# Mutating a nanobody against a retroviral aspartyl protease

The target was a retroviral aspartyl protease from Chloroflexota, possibly a single domain of it.

Target sequence: MGEVVATLGIWAADGSRIENINMRVDTGASFSQLPGKTLRDLGWIPTLPRLRADLVDGTQTTVEVGEVRVRYGEESLTRLFVFGEEDCPKLLGSDTLQGLRLGVDPVNHVLIDIPTHR

Starting nanobody, numbered sequentially: QVKLEESGGGSVQTGGSLRLTCAASGRTSDLAAMGWFRQAPGKEREFVSGIFLADGGTGYADSVKGRFTISRDNAKNTVDLQMNSLKPEDTAIYYCAASRYGDRLRSESSYDYWGQGTQVTVSS

Predicted starting complex, target first:
């Protein structure tokens, strides 16, 4: 089972730079995730209401979430990111993929453009 | 407020070269991208090339790829378009444009500020 990895540009909040970060594509994750320190060092703040997540045993946890501006190819957009623990996996989630109109090619382990609806 | 001023247009023979410069002034720290569009007589304005100011990432229309090169100088707040191997089909008014957000380099709707345009004429 092959891993799909992609490089996503993460804007600094002040627009001064873009940090290119290798991320694992995870279509089972709703929101992308990066270490919170990484995002805060770029100037992003988890200012949105904390999301509640249900665990398998029925308990709930909360995660820090904020808006982050990203770039892929010739496009930029703002997506919600989970501000994870320092050693969290770097995940490129389905919300970001859909916003970029990207799909996964599982044979070649790459992202591909999805045709625009008419 | 951002003002854009194009320079470097003119007339050249087929196969020649021209270099366009766009100078941005005013509140330029808010800009994420700059680009060039062109409009030939009787045609819709079309994307030529664009560049993200933060890291220099570029995009090109297929019709100019390999012949035109966009570059930026953030210290001078300028963007240049080097146009080589010019063809009569490149004849148009070339417009500089700037985007606060850089959503889509190729889309006119992504650009908030526009220059007055400079004429490029390529004779056979």

All structures and mutational effects described here were inferred by computation rather than measured.

## Step 1. A32K and G57V

Binder A32, in CDR1, rested against target W11, while G57, in CDR2, only grazed target R71. The model suggested that A32K with G57V left affinity much higher, and the variant became the incumbent, the design on which further mutations were made.

K32 lay against target W11 and G15, and V57 against R71. Binder G102 gained a backbone hydrogen bond to target S76, while binder F52 lost contact with target E75. The larger side chains probably buried more surface, though neither could be credited alone.

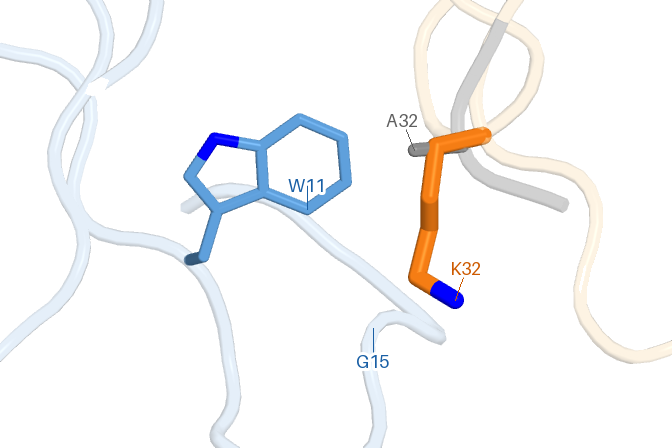
A32K beside target W11 and G15, with the old side chain gray, the new one orange and target residues blue. Here and below, any dashes link polar atoms that lie close in one sampled model; the description keeps to bonds found in a majority of the models.

## Step 2. R104V and L105S

In CDR3, binder R104 formed a salt bridge with target E75, close to the like charge of target R101. Binder L105 leaned on target E74, their backbones hydrogen-bonded. Compared with the incumbent, the R104V/L105S variant was predicted to bind far worse.

No reliable pose emerged. Losing both an ion pair and leucine's packing was a plausible cause.

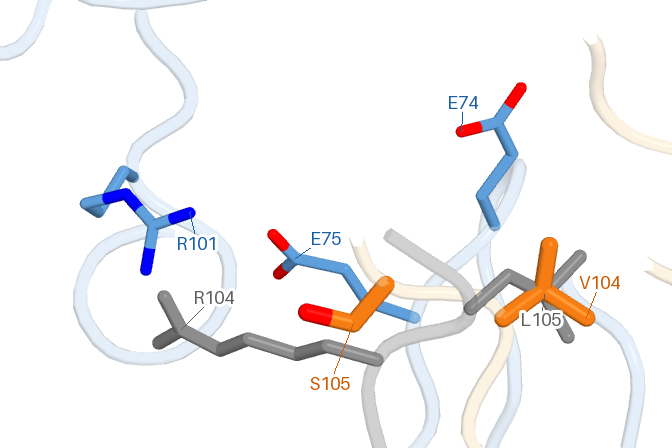
R104V and L105S overlaid on the earlier pose, with target E74, E75 and R101.

## Step 3. A33I and V57S

Binder A33 had no steady partner on the target, whereas V57 contacted target R71. The predicted effect of A33I with V57S was strongly unfavorable.

The model could not place the binder with confidence. Serine may have given up valine's nonpolar contact, or isoleucine may have crowded the nanobody's own loops.

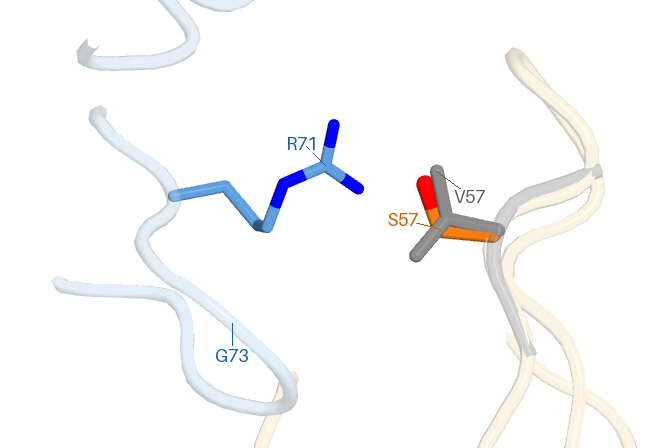
V57S overlaid on the earlier pose, with target R71 and G73.

## Step 4. R104N and R106A

Binder R104 and R106 formed salt bridges with target E75 and E74, respectively. Modelled affinity fell far below the incumbent's after R104N and R106A.

The pose became uncertain. Both replacements were neutral, so the adjacent glutamates presumably lost their complementary charges.

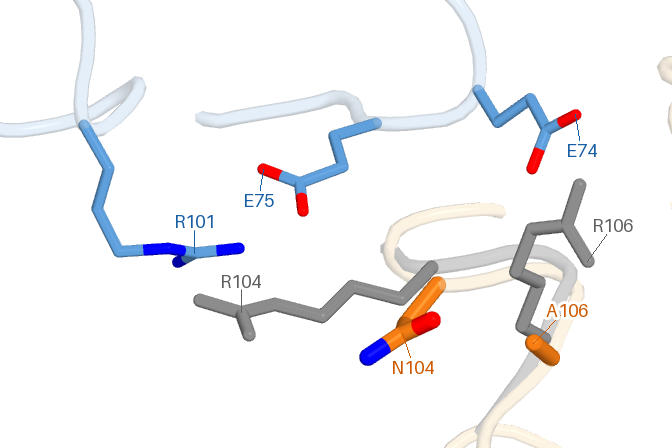
R104N and R106A overlaid on the earlier pose, with target E74, E75 and R101.

## Step 5. F52Y and L105I

Binder F52, in CDR2, sat against target W11, R71 and E74, and binder L105 also met E74. Predicted binding of the F52Y/L105I variant was much poorer than the incumbent's.

There was no dependable structure to interpret. Isoleucine branches near the backbone and might have disturbed the hydrogen bond to E74, but its effect could not be separated from tyrosine's.

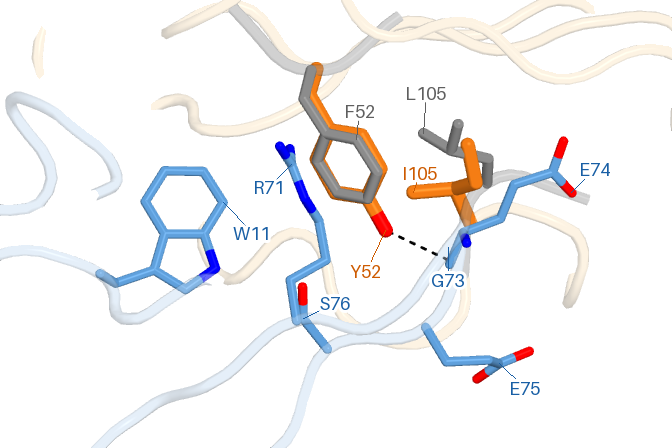
F52Y and L105I with target W11, R71, E74 and S76.

## Step 6. Y101N and S107D

In CDR3, binder Y101 made a backbone hydrogen bond to target R69, and S107 had no lasting target contact. Y101N with S107D was computed to be favorable, and both mutations entered the incumbent.

N101 kept the bond, which evidently needed no aromatic ring, and D107 also lacked a steady partner. The contacts did not explain the gain.

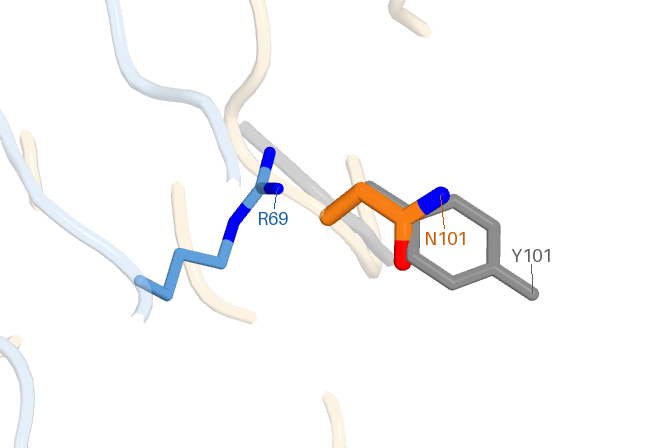
Y101N beside target R69.

## Step 7. D103S and L105T

Binder D103 formed a salt bridge with target R69 and paired its backbone with that of target S76, as L105 did with target E74. The model suggested that D103S with L105T lowered affinity sharply.

The binder's placement was unresolved. Serine could not replace the charge, and threonine offered less nonpolar surface than leucine; either may have mattered.

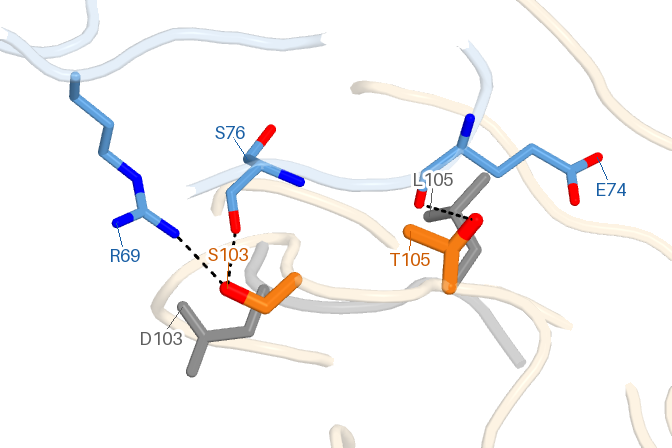
D103S and L105T with target R69, E74 and S76.

## Step 8. F52Y and V57I

Binder F52 and V57 both touched target R71, with F52 also meeting W11 and E74. Set against the incumbent, the F52Y/V57I variant was predicted to bind far worse.

Yet the packing persisted, and Y52 added hydrogen bonds to target S76 and the backbones of E74 and S76. These contacts did not account for the loss, a reminder that extra hydrogen bonds need not improve a design.

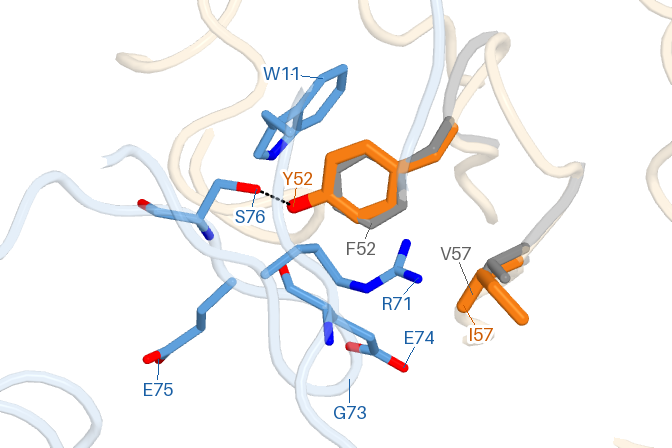
F52Y and V57I with target W11, R71, E74 and S76.

## Step 9. F52Y and D103L

Binder F52 lay against target W11, R71 and E74, while D103 engaged target R69 and S76. Together, F52Y and D103L were strongly unfavorable in the prediction.

Y52 hydrogen-bonded to target S76 and the E74 backbone. L103 retained the backbone pairing but lost the salt bridge to R69, a likely contributor to the decline.

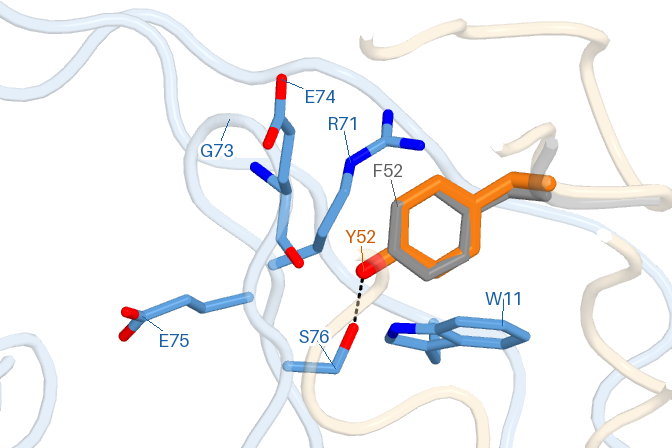
F52Y with target W11, R71, E74 and S76.

## Step 10. R104G and L105Q

Binder R104 and L105 contacted target E75 and E74, respectively. R104G with L105Q left modelled affinity much lower than before.

No convincing complex resulted. Glycine removed a charge and may have loosened the loop, while glutamine made a nonpolar position polar.

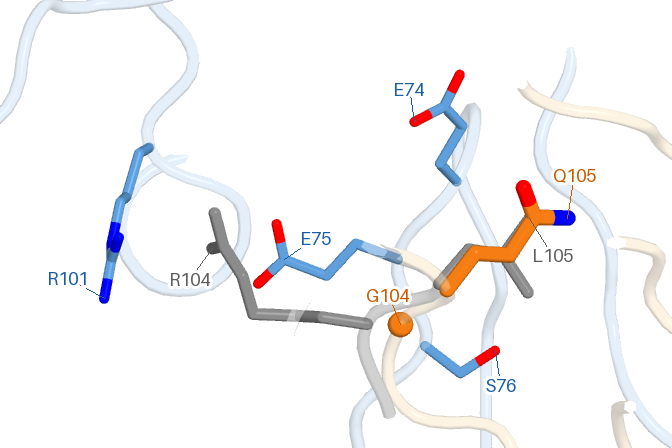
R104G and L105Q overlaid on the earlier pose, with target E74, E75, S76 and R101.

## Step 11. F52Y and A54V

Binder F52 still met target W11, R71 and E74, and nearby A54 touched target R17 and I18. The F52Y/A54V variant was predicted to bind better than the incumbent and replaced it.

Y52 kept the ring's contacts and hydrogen-bonded to target S76 and the backbones of E74, E75 and S76. V54 reached target W11 as well as R17 and I18. Binder D55 lost contact with target I18, and binder G102 its bond to S76. Since tyrosine had also appeared in three losing variants, its value probably depended on the accompanying mutation, or valine supplied the gain.

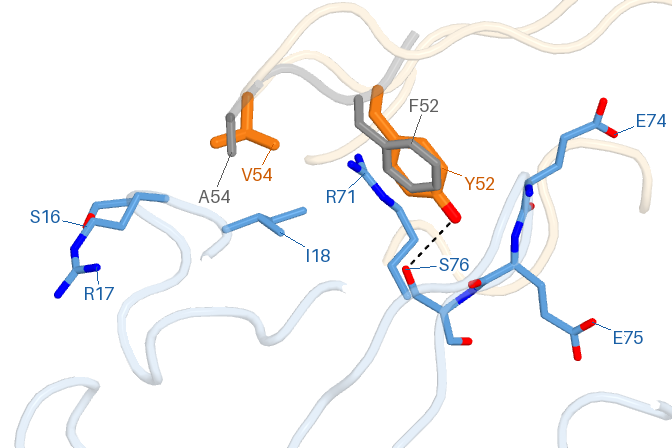
F52Y and A54V with target R17, I18, R71, E74, E75 and S76.

## Step 12. V54T and D55S

Binder V54 nestled against target W11, R17 and I18, and D55 formed a salt bridge with target R71. The computed effect of V54T with D55S was severely unfavorable.

No trustworthy pose was found. Threonine resembles valine in shape, but its hydroxyl may have suited that patch poorly, and serine removed the charge facing R71.

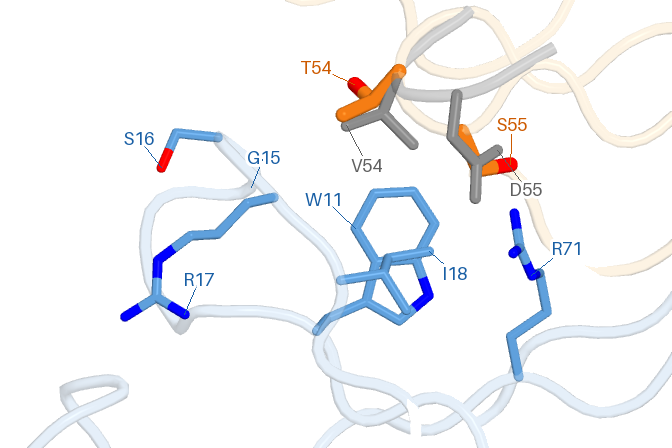
V54T and D55S overlaid on the earlier pose, with target W11, R17, I18 and R71.

## Step 13. K32G and D55N

Binder K32 rested on target W11, while D55 paired with target R71. The model suggested that K32G with D55N greatly reduced affinity.

The binding geometry was uncertain. Glycine had no side chain to offer W11, and asparagine kept aspartate's size without its charge, so either loss could have been responsible.

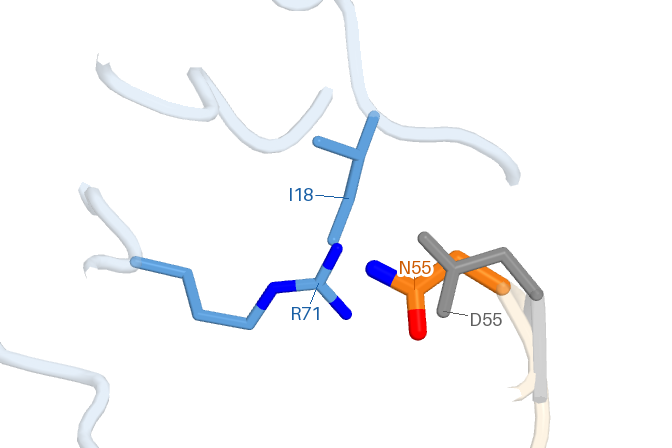
D55N overlaid on the earlier pose, with target I18 and R71.

## Step 14. D55Q and T58K

Binder D55 countered the charge of target R71, whereas T58 merely brushed target E74. Predicted binding of the D55Q/T58K variant was far weaker than the incumbent's.

The model settled on no clear pose. Any attraction between lysine and E74 apparently failed to offset the missing salt bridge, or lysine itself fitted badly.

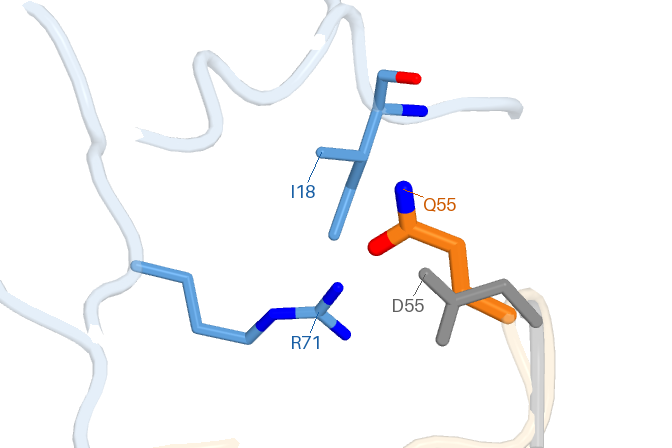
D55Q overlaid on the earlier pose, with target I18 and R71.

## Step 15. Y52L and R106K

Binder Y52 touched target W11 and R71 and hydrogen-bonded along E74 to S76, while binder R106 formed a salt bridge with E74. Y52L with R106K was predicted to be highly unfavorable.

The complex could not be modelled reliably. Lysine preserved the charge, making the lost ring and hydroxyl the likelier cause, although arginine's shape may also have mattered.

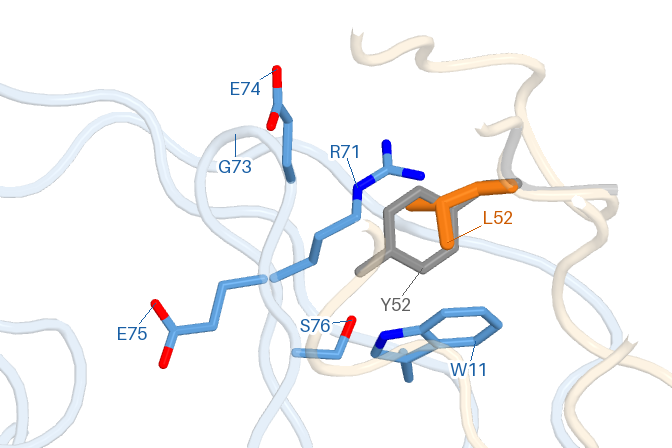
Y52L overlaid on the earlier pose, with target W11, R71, E74, E75 and S76.

## Step 16. T58N and D103L

Binder T58 lay at the fringe of target E74, and D103 engaged target R69 and S76. T58N with D103L left computed affinity lower than before.

N58 remained marginal, and L103 kept only the backbone pairing with S76. As in step 9, the missing salt bridge to R69 was the probable cost.

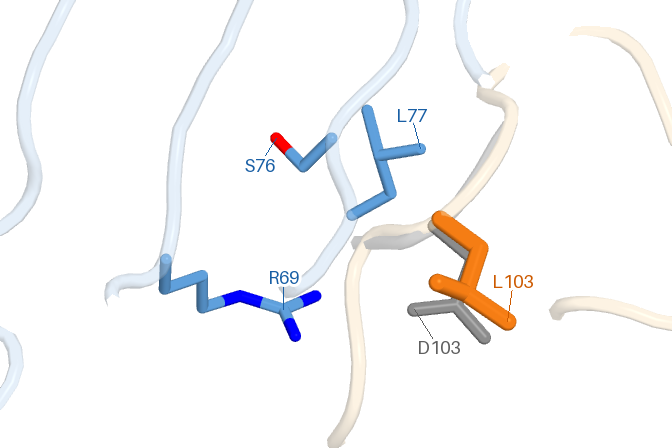
D103L with target R69, S76 and L77.

## Step 17. G59S and G102E

Binder G59 made glancing contact with target E74, as did G102 with target R69 and S76. The G59S/G102E variant was predicted to bind much worse than the incumbent.

It yielded no well-defined pose. Either glycine may have allowed a close approach or a backbone conformation that a larger residue could not.

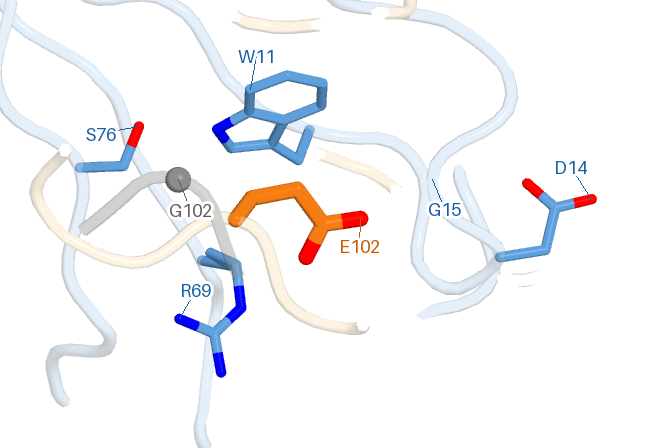
G102E with target W11, R69 and S76.

## What the predictions favored

The best design was the incumbent from step 11, carrying A32K, F52Y, A54V, G57V, Y101N and S107D. It had a confidently modelled interface and was predicted to bind far better than the starting nanobody.

Final sequence: QVKLEESGGGSVQTGGSLRLTCAASGRTSDLKAMGWFRQAPGKEREFVSGIYLVDGVTGYADSVKGRFTISRDNAKNTVDLQMNSLKPEDTAIYYCAASRNGDRLRDESSYDYWGQGTQVTVSS

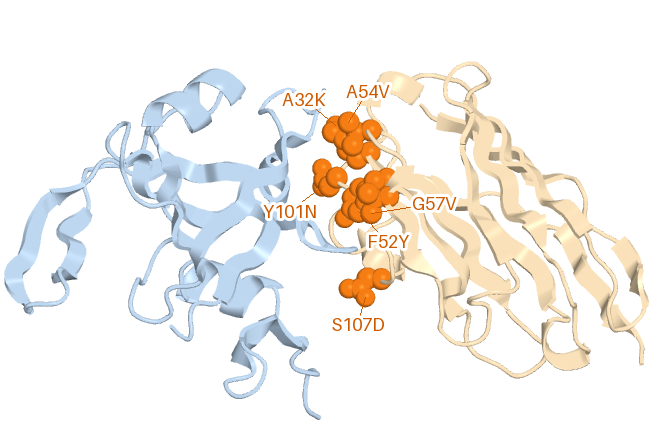
The final complex, with the target pale blue, the binder pale orange and side chains that differ from the start as orange spheres.

The predictions favored packing around target W11, I18 and R71, supplied by a long side chain at binder position 32, an aromatic ring at 52 and valines at 54 and 57. Tyrosine at 52 added hydrogen bonds but came out ahead only alongside V54.

They also favored matched charges: binder aspartates at 55 and 103 facing target R71 and R69, and binder arginines at 104 and 106 facing target E75 and E74. Backbone hydrogen bonds from binder 101, 103 and 105 tied CDR3 to the target, with leucine at 105 adding packing.

Because mutations came in pairs, individual preferences remained inferences. On that evidence, the changes to avoid were neutralizing those four charges, replacing L105, removing the ring at 52, putting small polar residues at 54 or 57, and enlarging the glycines at 59 and 102 together.